The target was an HNH endonuclease domain protein from Bacillota, possibly a single domain of a larger chain. Its site was a mostly helical surface in the first half of the sequence.

Here is the target: MKGLPWGLYYNEHKDRQDLDPGKLEKEIQRLMGDEDVSKKSGIYEYLLTGKEKLLNIRSFDRRDKLAAYERQGHKCAGCGKEFDFDELQGDHIVPWSKGGKTIAENCQMLCGDCNIKKSNH

And here is the starting design, an 81-residue minibinder: SEEGEELARSLKAFPGIMALYQAIKRMIKRNIIPFTPRLLRRIAREIYKEFRKAFPPEDREEIKRVIQKMGEDLIEVLEAQ

This is the structural model for those sequences.
Amino acid sequence: MKGLPWGLYYNEHKDRQDLDPGKLEKEIQRLMGDEDVSKKSGIYEYLLTGKEKLLNIRSFDRRDKLAAYERQGHKCAGCGKEFDFDELQGDHIVPWSKGGKTIAENCQMLCGDCNIKKSNH
Amino acid sequence: SEEGEELARSLKAFPGIMALYQAIKRMIKRNIIPFTPRLLRRIAREIYKEFRKAFPPEDREEIKRVIQKMGEDLIEVLEAQ
């Protein structure tokens, strides 16, 4: 099956005023203002694909991870088993995609197994 | 069929790309974000790279040209400000 004449379609519609890009415009502005979005140039592709990696969302620093580790009693927040600090990974309690911010209160420390389990949900 | 599924994907992808084009065009005219020609060309290249598989192989050269033209048309809008 032959494709559509995409160039003719673009030329016909590029100046239409009845298209509503307003949602994309608002989302671009929101993401431009999001301090956890490190790679602002990735916003445009992100909005069309949903691929969070395009934004390079800010990771927790060592201070935030150490605070979470102490708060958790040197244990994985998922399984409760005791680990050394270097065996745990910093993780968003509320994912960025669901409104979670990269702030100390949203940091938990998970072992590899628990981190994988959470990522698969 | 595989051809029918590719066409359906291309129709879904192209309206999204058109909507993004219109959003950026309006933002340029309102001077909301400081776009540059370099950024607009980068966006166009990255959009094609991500979406080329949504189009039948026989359409990909044309789609590449259309997305590149979108970028250049936005640069023309930018430079007319």

Every structure and binding outcome here was predicted by computer, and none was measured. The starting design had no reliable placement on the target, and it served as the first working design.

The first mutant carried Y21I in the binder's first helix, where Tyr21 had no assignable contacts. Its predicted binding underperformed the working design. It too lacked a reliable placement, so there were no contacts to explain why.

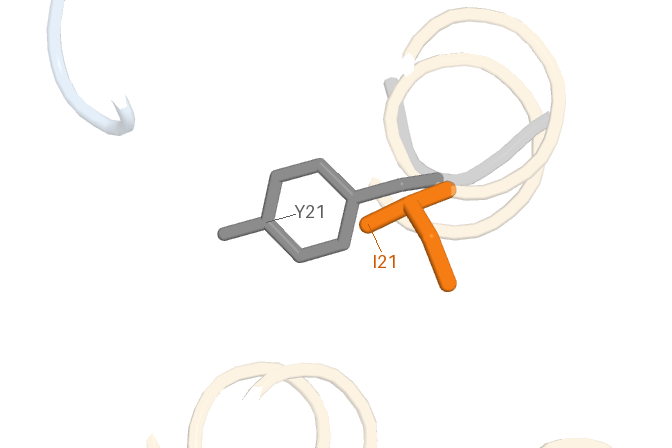
Y21I, with the old binder laid onto the new pose and no target residue near enough to draw; close-ups show old side chains in gray, new ones in orange and target residues in blue. Only one of the repeated predictions is pictured each time, with dashes for its possible hydrogen bonds; the text follows the consensus of the predictions, so the two can differ.

Next came R26Q in the first helix, with I43G and E46L in the second, none replacing a known contact. For this binder, the set hindered predicted binding. Placement stayed uncertain, though glycine may have weakened the second helix.

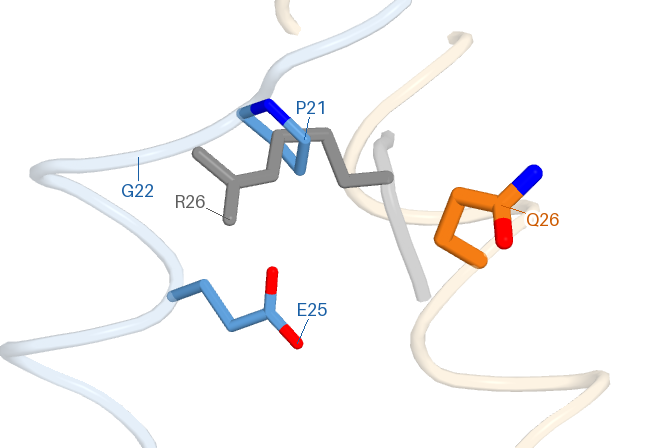
R26Q, with target Pro21, Gly22 and Glu25.

Q22I and R26Y replaced two polar first-helix residues, again without known partners. What they did, basically, was reduce predicted binding. No dependable interface emerged to suggest a reason.

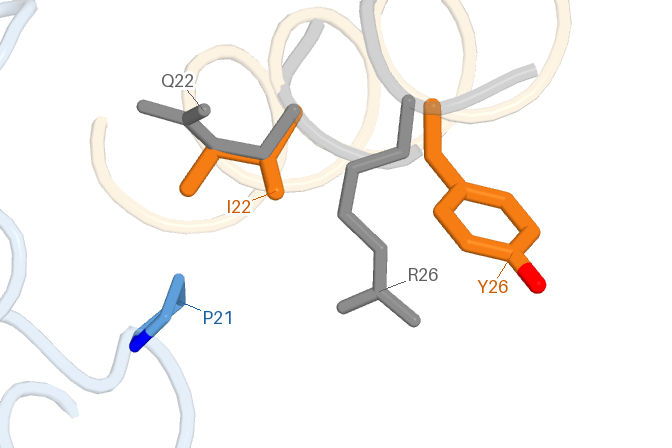
Q22I and R26Y, with target Pro21 and the old binder laid onto the new pose.

We then looked at R26N alone, replacing the still unplaced Arg26. The prediction was enhanced binding. The binder now had a credible pose, with Asn26 hydrogen-bonded to target Glu25. A short amide apparently suited this spot, and the mutant became the working design.

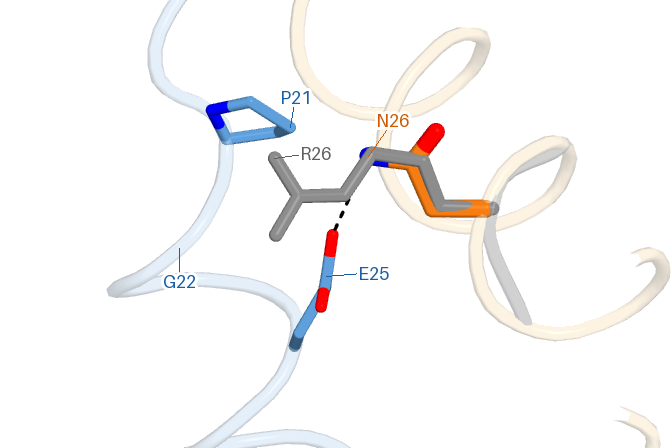
R26N, with target Pro21, Gly22 and Glu25.

L11N and I32E followed. Leu11 had rested against target Leu4, and Ile32, in a loop, against target Gln29. This mutant's predicted binding outperformed the working design, and both substitutions stayed. Asn11 only grazed target Trp6, and binder Asp59 lost its hydrogen bond to the backbone of target Gly3. Glu32, however, hydrogen-bonded to Gln29, plausibly a better match for that polar partner.

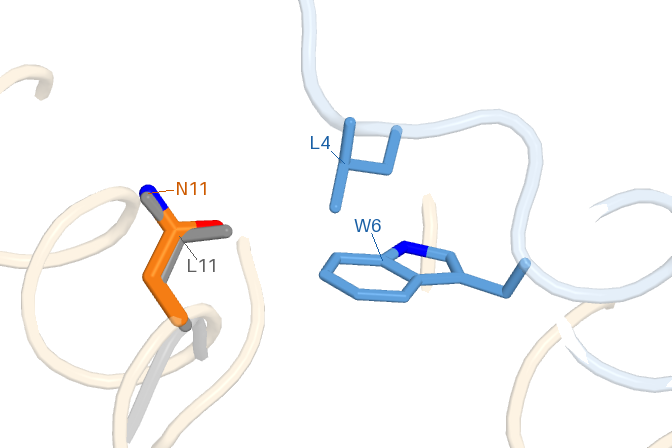
L11N, with target Leu4 and Trp6.

Then came L20N, F55W and D59A. Leu20 had nestled against target Tyr44 and Leu48, while Phe55 and Asp59 met target Trp6, Asp59 with a hydrogen bond. Together they severely hindered predicted binding, and the pose became unreliable. Disturbing two hydrophobic patches at once may have been too much.

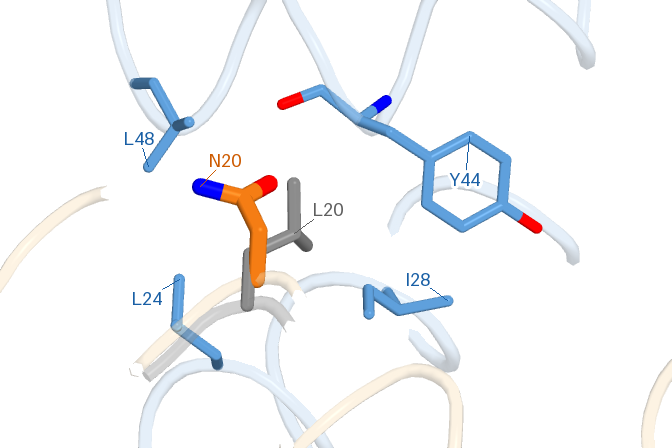
L20N, laid onto the earlier pose, with target Leu24, Ile28, Tyr44 and Leu48.

R30Q, E46M and E62N each removed a charge. Arg30 had formed a salt bridge with target Glu25, Glu46 had sat near target Glu45, and Glu62 had hydrogen-bonded to the backbone of target Trp6 and Gly7. The effect was to cut predicted binding sharply, leaving no trustworthy pose. Losing those polar attachments probably outweighed any relief of repulsion at position 46.

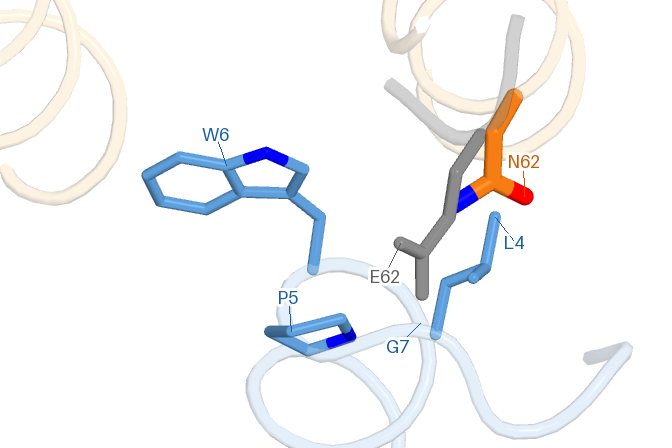
E62N, with target Leu4, Pro5, Trp6 and Gly7.

We next looked at Y21F, A23I and E62K. Tyr21 had hydrogen-bonded to target Tyr10, Ala23 had brushed target Pro21, Leu24, Glu25 and Ile28, and Glu62 had held the backbone of target Trp6 and Gly7. The prediction was much weaker binding, with the placement in doubt. The missing hydroxyl, added bulk or reversed charge could each have been responsible.

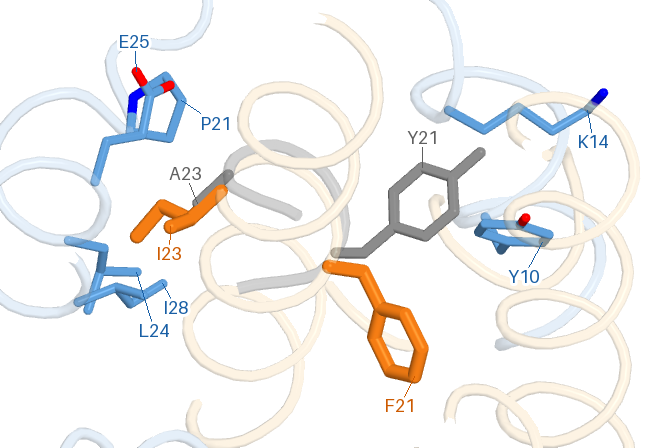
A23I and Y21F, laid onto the earlier pose, with target Tyr10, Lys14, Pro21, Leu24, Glu25 and Ile28.

E3V, I17M and N26Y all fell in the first helix. Glu3 had no consistent partner, Ile17 had grazed target Leu48, and Asn26 had hydrogen-bonded to target Glu25. Predicted binding fell far below the working design's, and the pose was no longer credible. Replacing the asparagine that had first settled it was the likeliest cause.

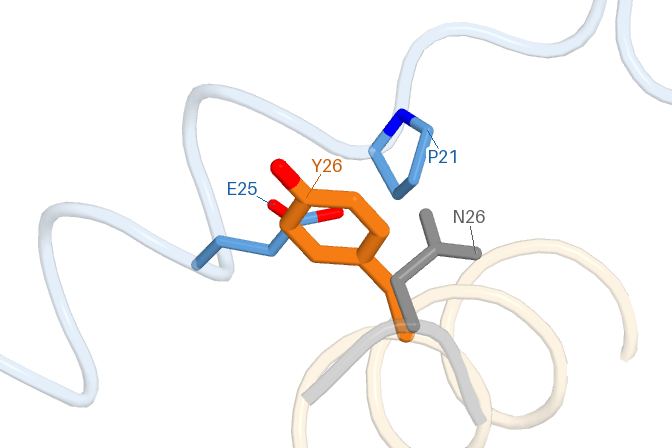
N26Y, laid onto the earlier pose, with target Pro21 and Glu25.

The next mutant combined P15D, I24V, M27L and I43V. Pro15 had no lasting contact, Ile24 and Ile43 had leaned on target Tyr44, and Met27 on target Glu25, Ile28 and Gln29. For this binder, the combination helped predicted binding and was carried forward. The hydrophobic replacements kept their partners, Asp15 hydrogen-bonded to target Tyr9, and binder Gln22 gained hydrogen bonds to the backbone of target His13 and Lys14. Those bonds may explain the gain, as might removing a helical proline.

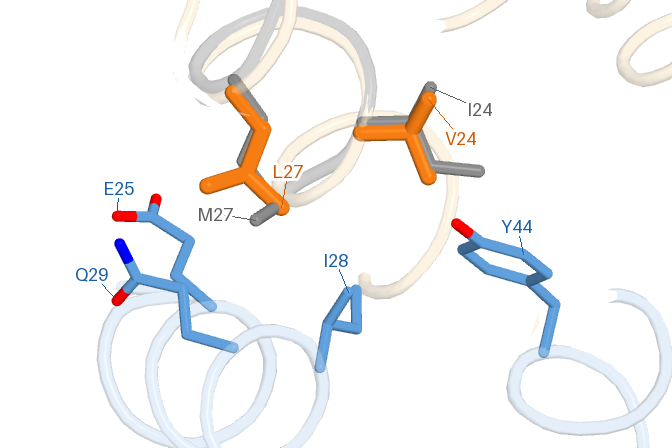
M27L and I24V, with target Glu25, Ile28, Gln29 and Tyr44.

Y21M, L27F and E50A came next. Tyr21 had touched target Tyr10 and Lys14, Leu27 had covered target Glu25, Ile28 and Gln29, and Glu50 had formed a salt bridge with target Lys51. What they did was greatly reduce predicted binding. Met21 found no regular partner, Phe27 traded Glu25 for target Met32, and Ala50 touched only target Glu45. Binder Gln22 also lost its backbone bonds, so the polar losses probably outweighed the new packing.

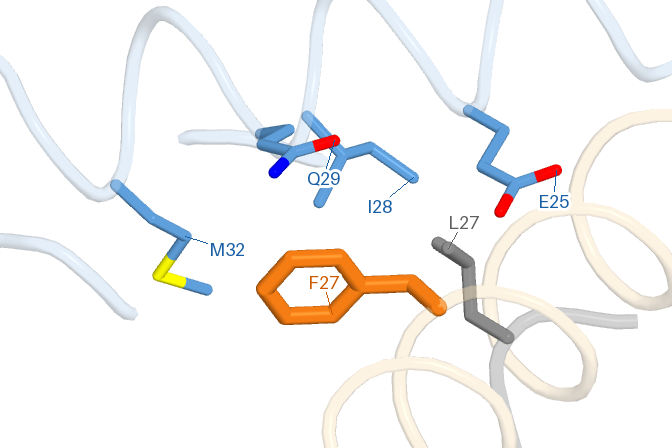
L27F, with target Glu25, Ile28, Gln29 and Met32.

We looked then at A19Y, E50Y and V66I. Ala19 had skimmed target Pro21 and Leu24, Glu50 had paired with target Lys51, and Val66 had lain against target Trp6 and Tyr10. The prediction was reduced binding. Tyr19 rested on Pro21 and Ile66 also reached target Gly7, but Tyr50 touched Lys51 without a salt bridge, and binder Glu62 lost its bond to the Trp6 backbone. Extra bulk seemingly could not replace those interactions.

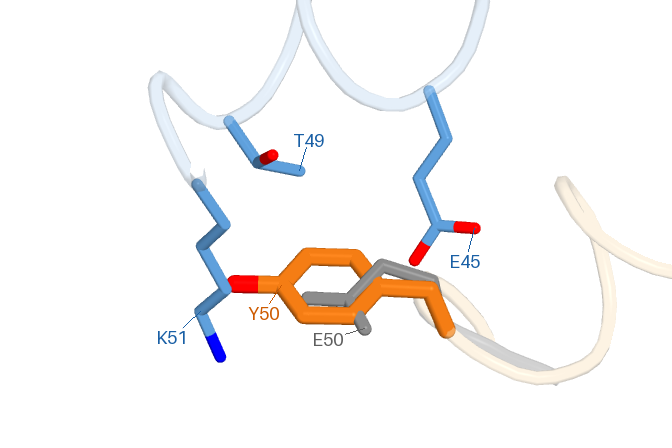
E50Y, with target Glu45, Thr49 and Lys51.

A19Y was also paired with L20Q, replacing Ala19 beside target Pro21 and Leu20 against target Tyr44 and Leu48. This mutant's predicted binding badly underperformed the working design, with no dependable pose. Since Tyr19 had just been compatible with a pose, suspicion fell on the polar glutamine facing a hydrophobic patch.

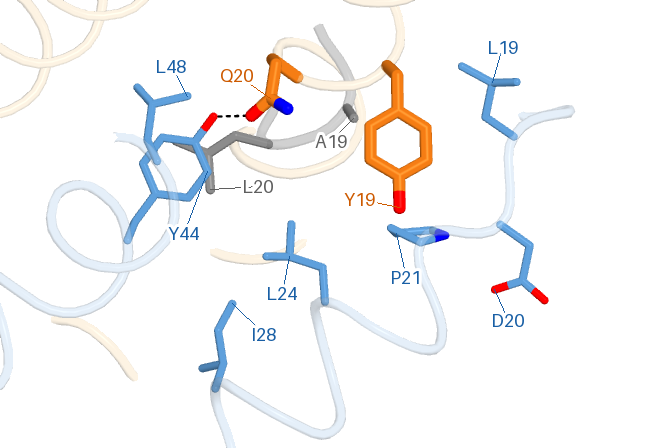
L20Q and A19Y, with target Pro21, Leu24, Ile28, Tyr44 and Leu48 among the residues drawn.

F14D, A19V, A23H and E46H followed. Phe14 had met target Trp6, Tyr9 and Tyr10, the alanines had sat by target Leu24, and Glu46 near target Glu45. The set strongly hindered predicted binding and left the placement uncertain. A carboxylate among aromatic rings was a plausible cause, as was crowding at position 23.

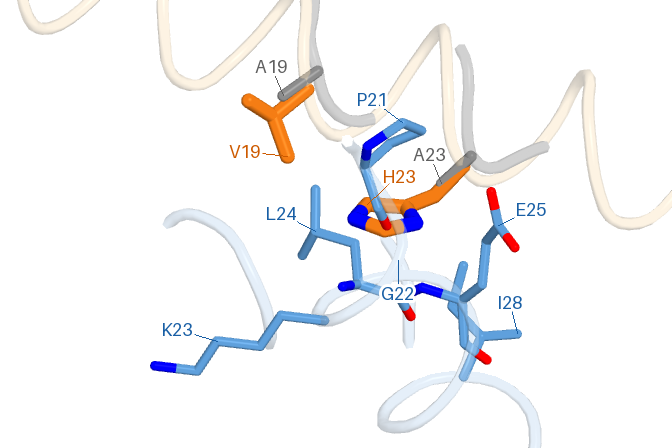
A23H and A19V, laid onto the earlier pose, with target Pro21, Leu24, Glu25 and Ile28 among the residues drawn.

R38E, R42Y and E46K all lay in the second helix. Arg38 had no stable partner, Arg42 had grazed target Ser41, and Glu46 still faced the like charge of target Glu45. Their effect was to boost predicted binding, and this became the working design. Glu38 stayed unengaged, Tyr42 settled against Ser41, and Lys46 formed a salt bridge with Glu45. Turning repulsion into attraction probably helped, though it was never tested alone. Elsewhere, binder Asn26 gained a hydrogen bond to target Gln17, and binder Gln22 switched a backbone bond from target Lys14 to Arg16.

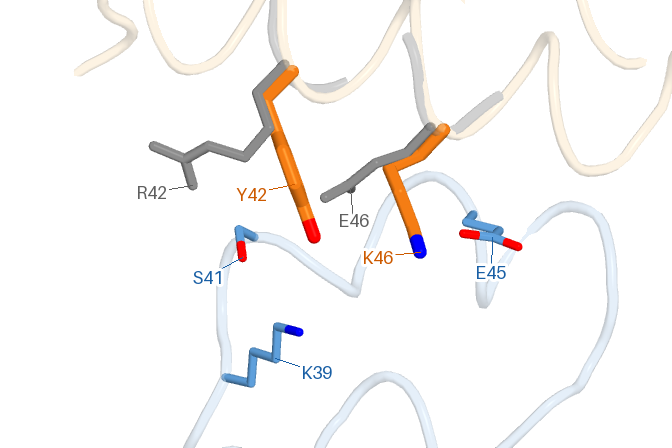
E46K and R42Y, with target Lys39, Ser41 and Glu45.

We then looked at N11W, M18F and I47V. Asn11 had brushed target Trp6, Met18 had fitted among target Tyr9, Tyr10, His13 and Leu19, and Ile47 had touched target Glu45. The prediction was much poorer binding, without a reliable pose. Perhaps a rigid ring could not fit where flexible methionine had.

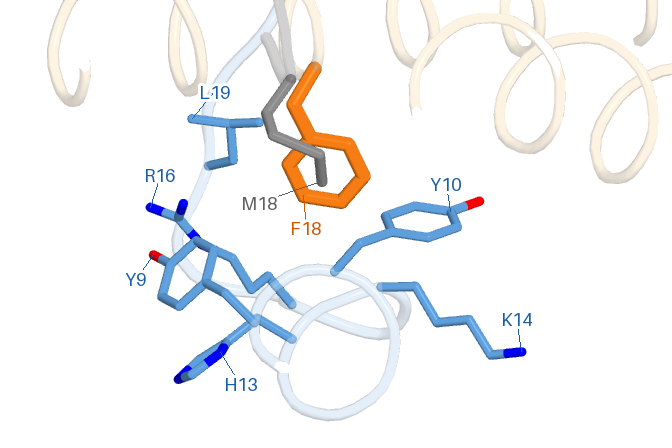
M18F, with target Tyr9, Tyr10, His13, Lys14, Arg16 and Leu19.

D15M and Q22N replaced two hydrogen bonders: Asp15 had engaged target Tyr9, and Gln22 the backbone of target His13 and Arg16. Predicted binding trailed the working design by a wide margin. Met15 found no consistent partner, Asn22 kept only a contact with target Pro21, and binder Asn26 let go of target Gln17. The shorter amide at 22 presumably could not reach the backbone.

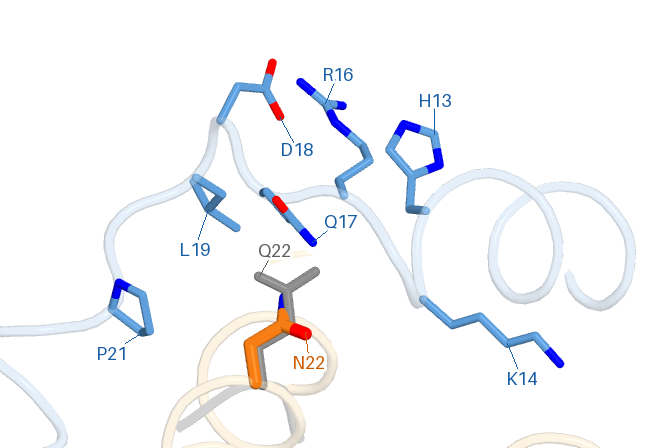
Q22N, with target His13, Lys14, Arg16, Gln17 and Pro21 among the residues drawn.

Another mutant carried I17V, L20K, F55Y and D73E. Ile17 had grazed target Leu48, Leu20 had covered target Tyr44 and Leu48, Phe55 had met target Trp6, and Asp73 had hydrogen-bonded to target Tyr10. For this binder, the set greatly hindered predicted binding and unsettled the pose. The other substitutions being conservative, a charge in the hydrophobic patch was the main suspect.

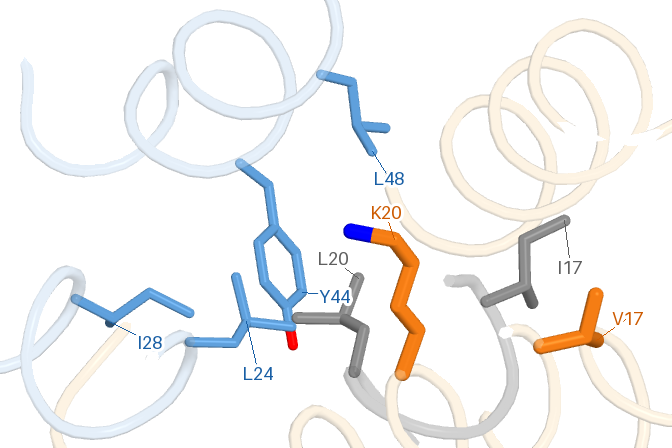
L20K and I17V, with target Leu24, Ile28, Tyr44 and Leu48.

Then came F14A, G16I, L20F and R30Y. Phe14 had lain against target Trp6 and Tyr9, Gly16 and Leu20 by target Leu48, and Arg30 had paired with target Glu25. What they did, basically, was slash predicted binding, leaving no credible pose. Lost aromatic packing, crowding near Leu48 and the missing salt bridge could all have contributed.

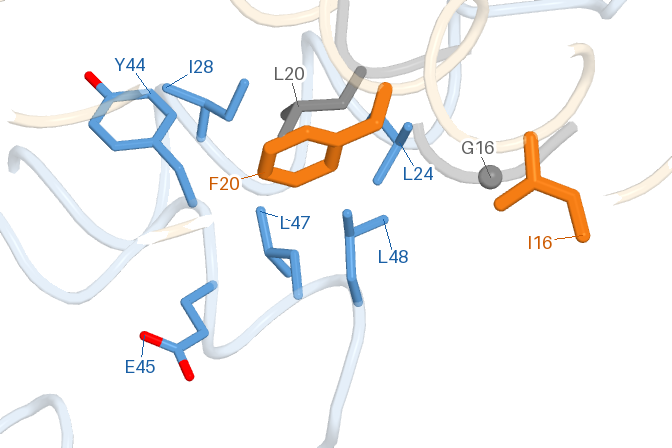
L20F and G16I, laid onto the earlier pose, with target Leu24, Ile28, Tyr44 and Leu48 among the residues drawn.

The best design overall carried L11N, P15D, I24V, R26N, M27L, I32E, R38E, R42Y, I43V and E46K. It had a confidently modelled interface and far better predicted binding than the start.

Here is its sequence: SEEGEELARSNKAFDGIMALYQAVKNLIKRNEIPFTPELLRYVARKIYKEFRKAFPPEDREEIKRVIQKMGEDLIEVLEAQ

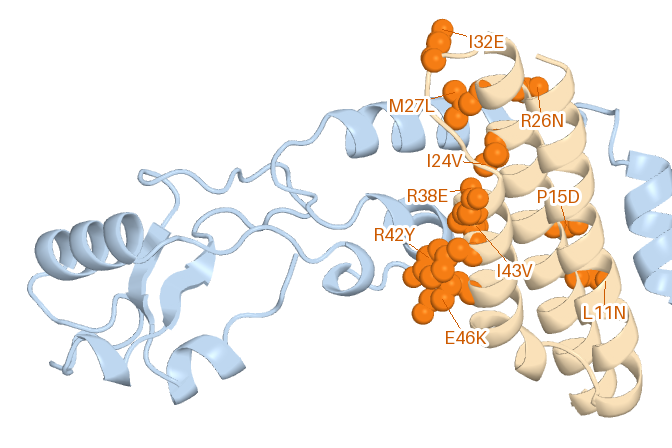
The whole final complex, with the target in pale blue, the binder in pale orange and side chains that differ from the start as orange spheres.

So what did this target want? The predictions favored hydrophobic cover on two patches. Binder Phe14, Met18, Phe55 and Val66 lay around target Trp6, Tyr9 and Tyr10, while the aliphatic Leu20, Val24 and Val43 met target Tyr44, with Leu20 also reaching Leu48.

Around those patches, they favored polar side chains of the right reach: on the binder, a short amide at 26 for target Glu25, a longer one at 22 for the backbone of target His13 and Arg16, Asp15 for target Tyr9, Tyr21 for target Tyr10, Glu32 for target Gln29, and Glu62 for the backbone of target Trp6 and Gly7. They also favored opposite charges, with binder Arg30, Lys46 and Glu50 facing target Glu25, Glu45 and Lys51.

They disfavored mutants that replaced binder Phe14 or Leu20, enlarged Ala19 or Ala23, or traded hydrogen bonds and salt bridges for bulk. Among the retained substitutions, only R26N was tested alone, so most of these preferences remained inferences from groups of changes.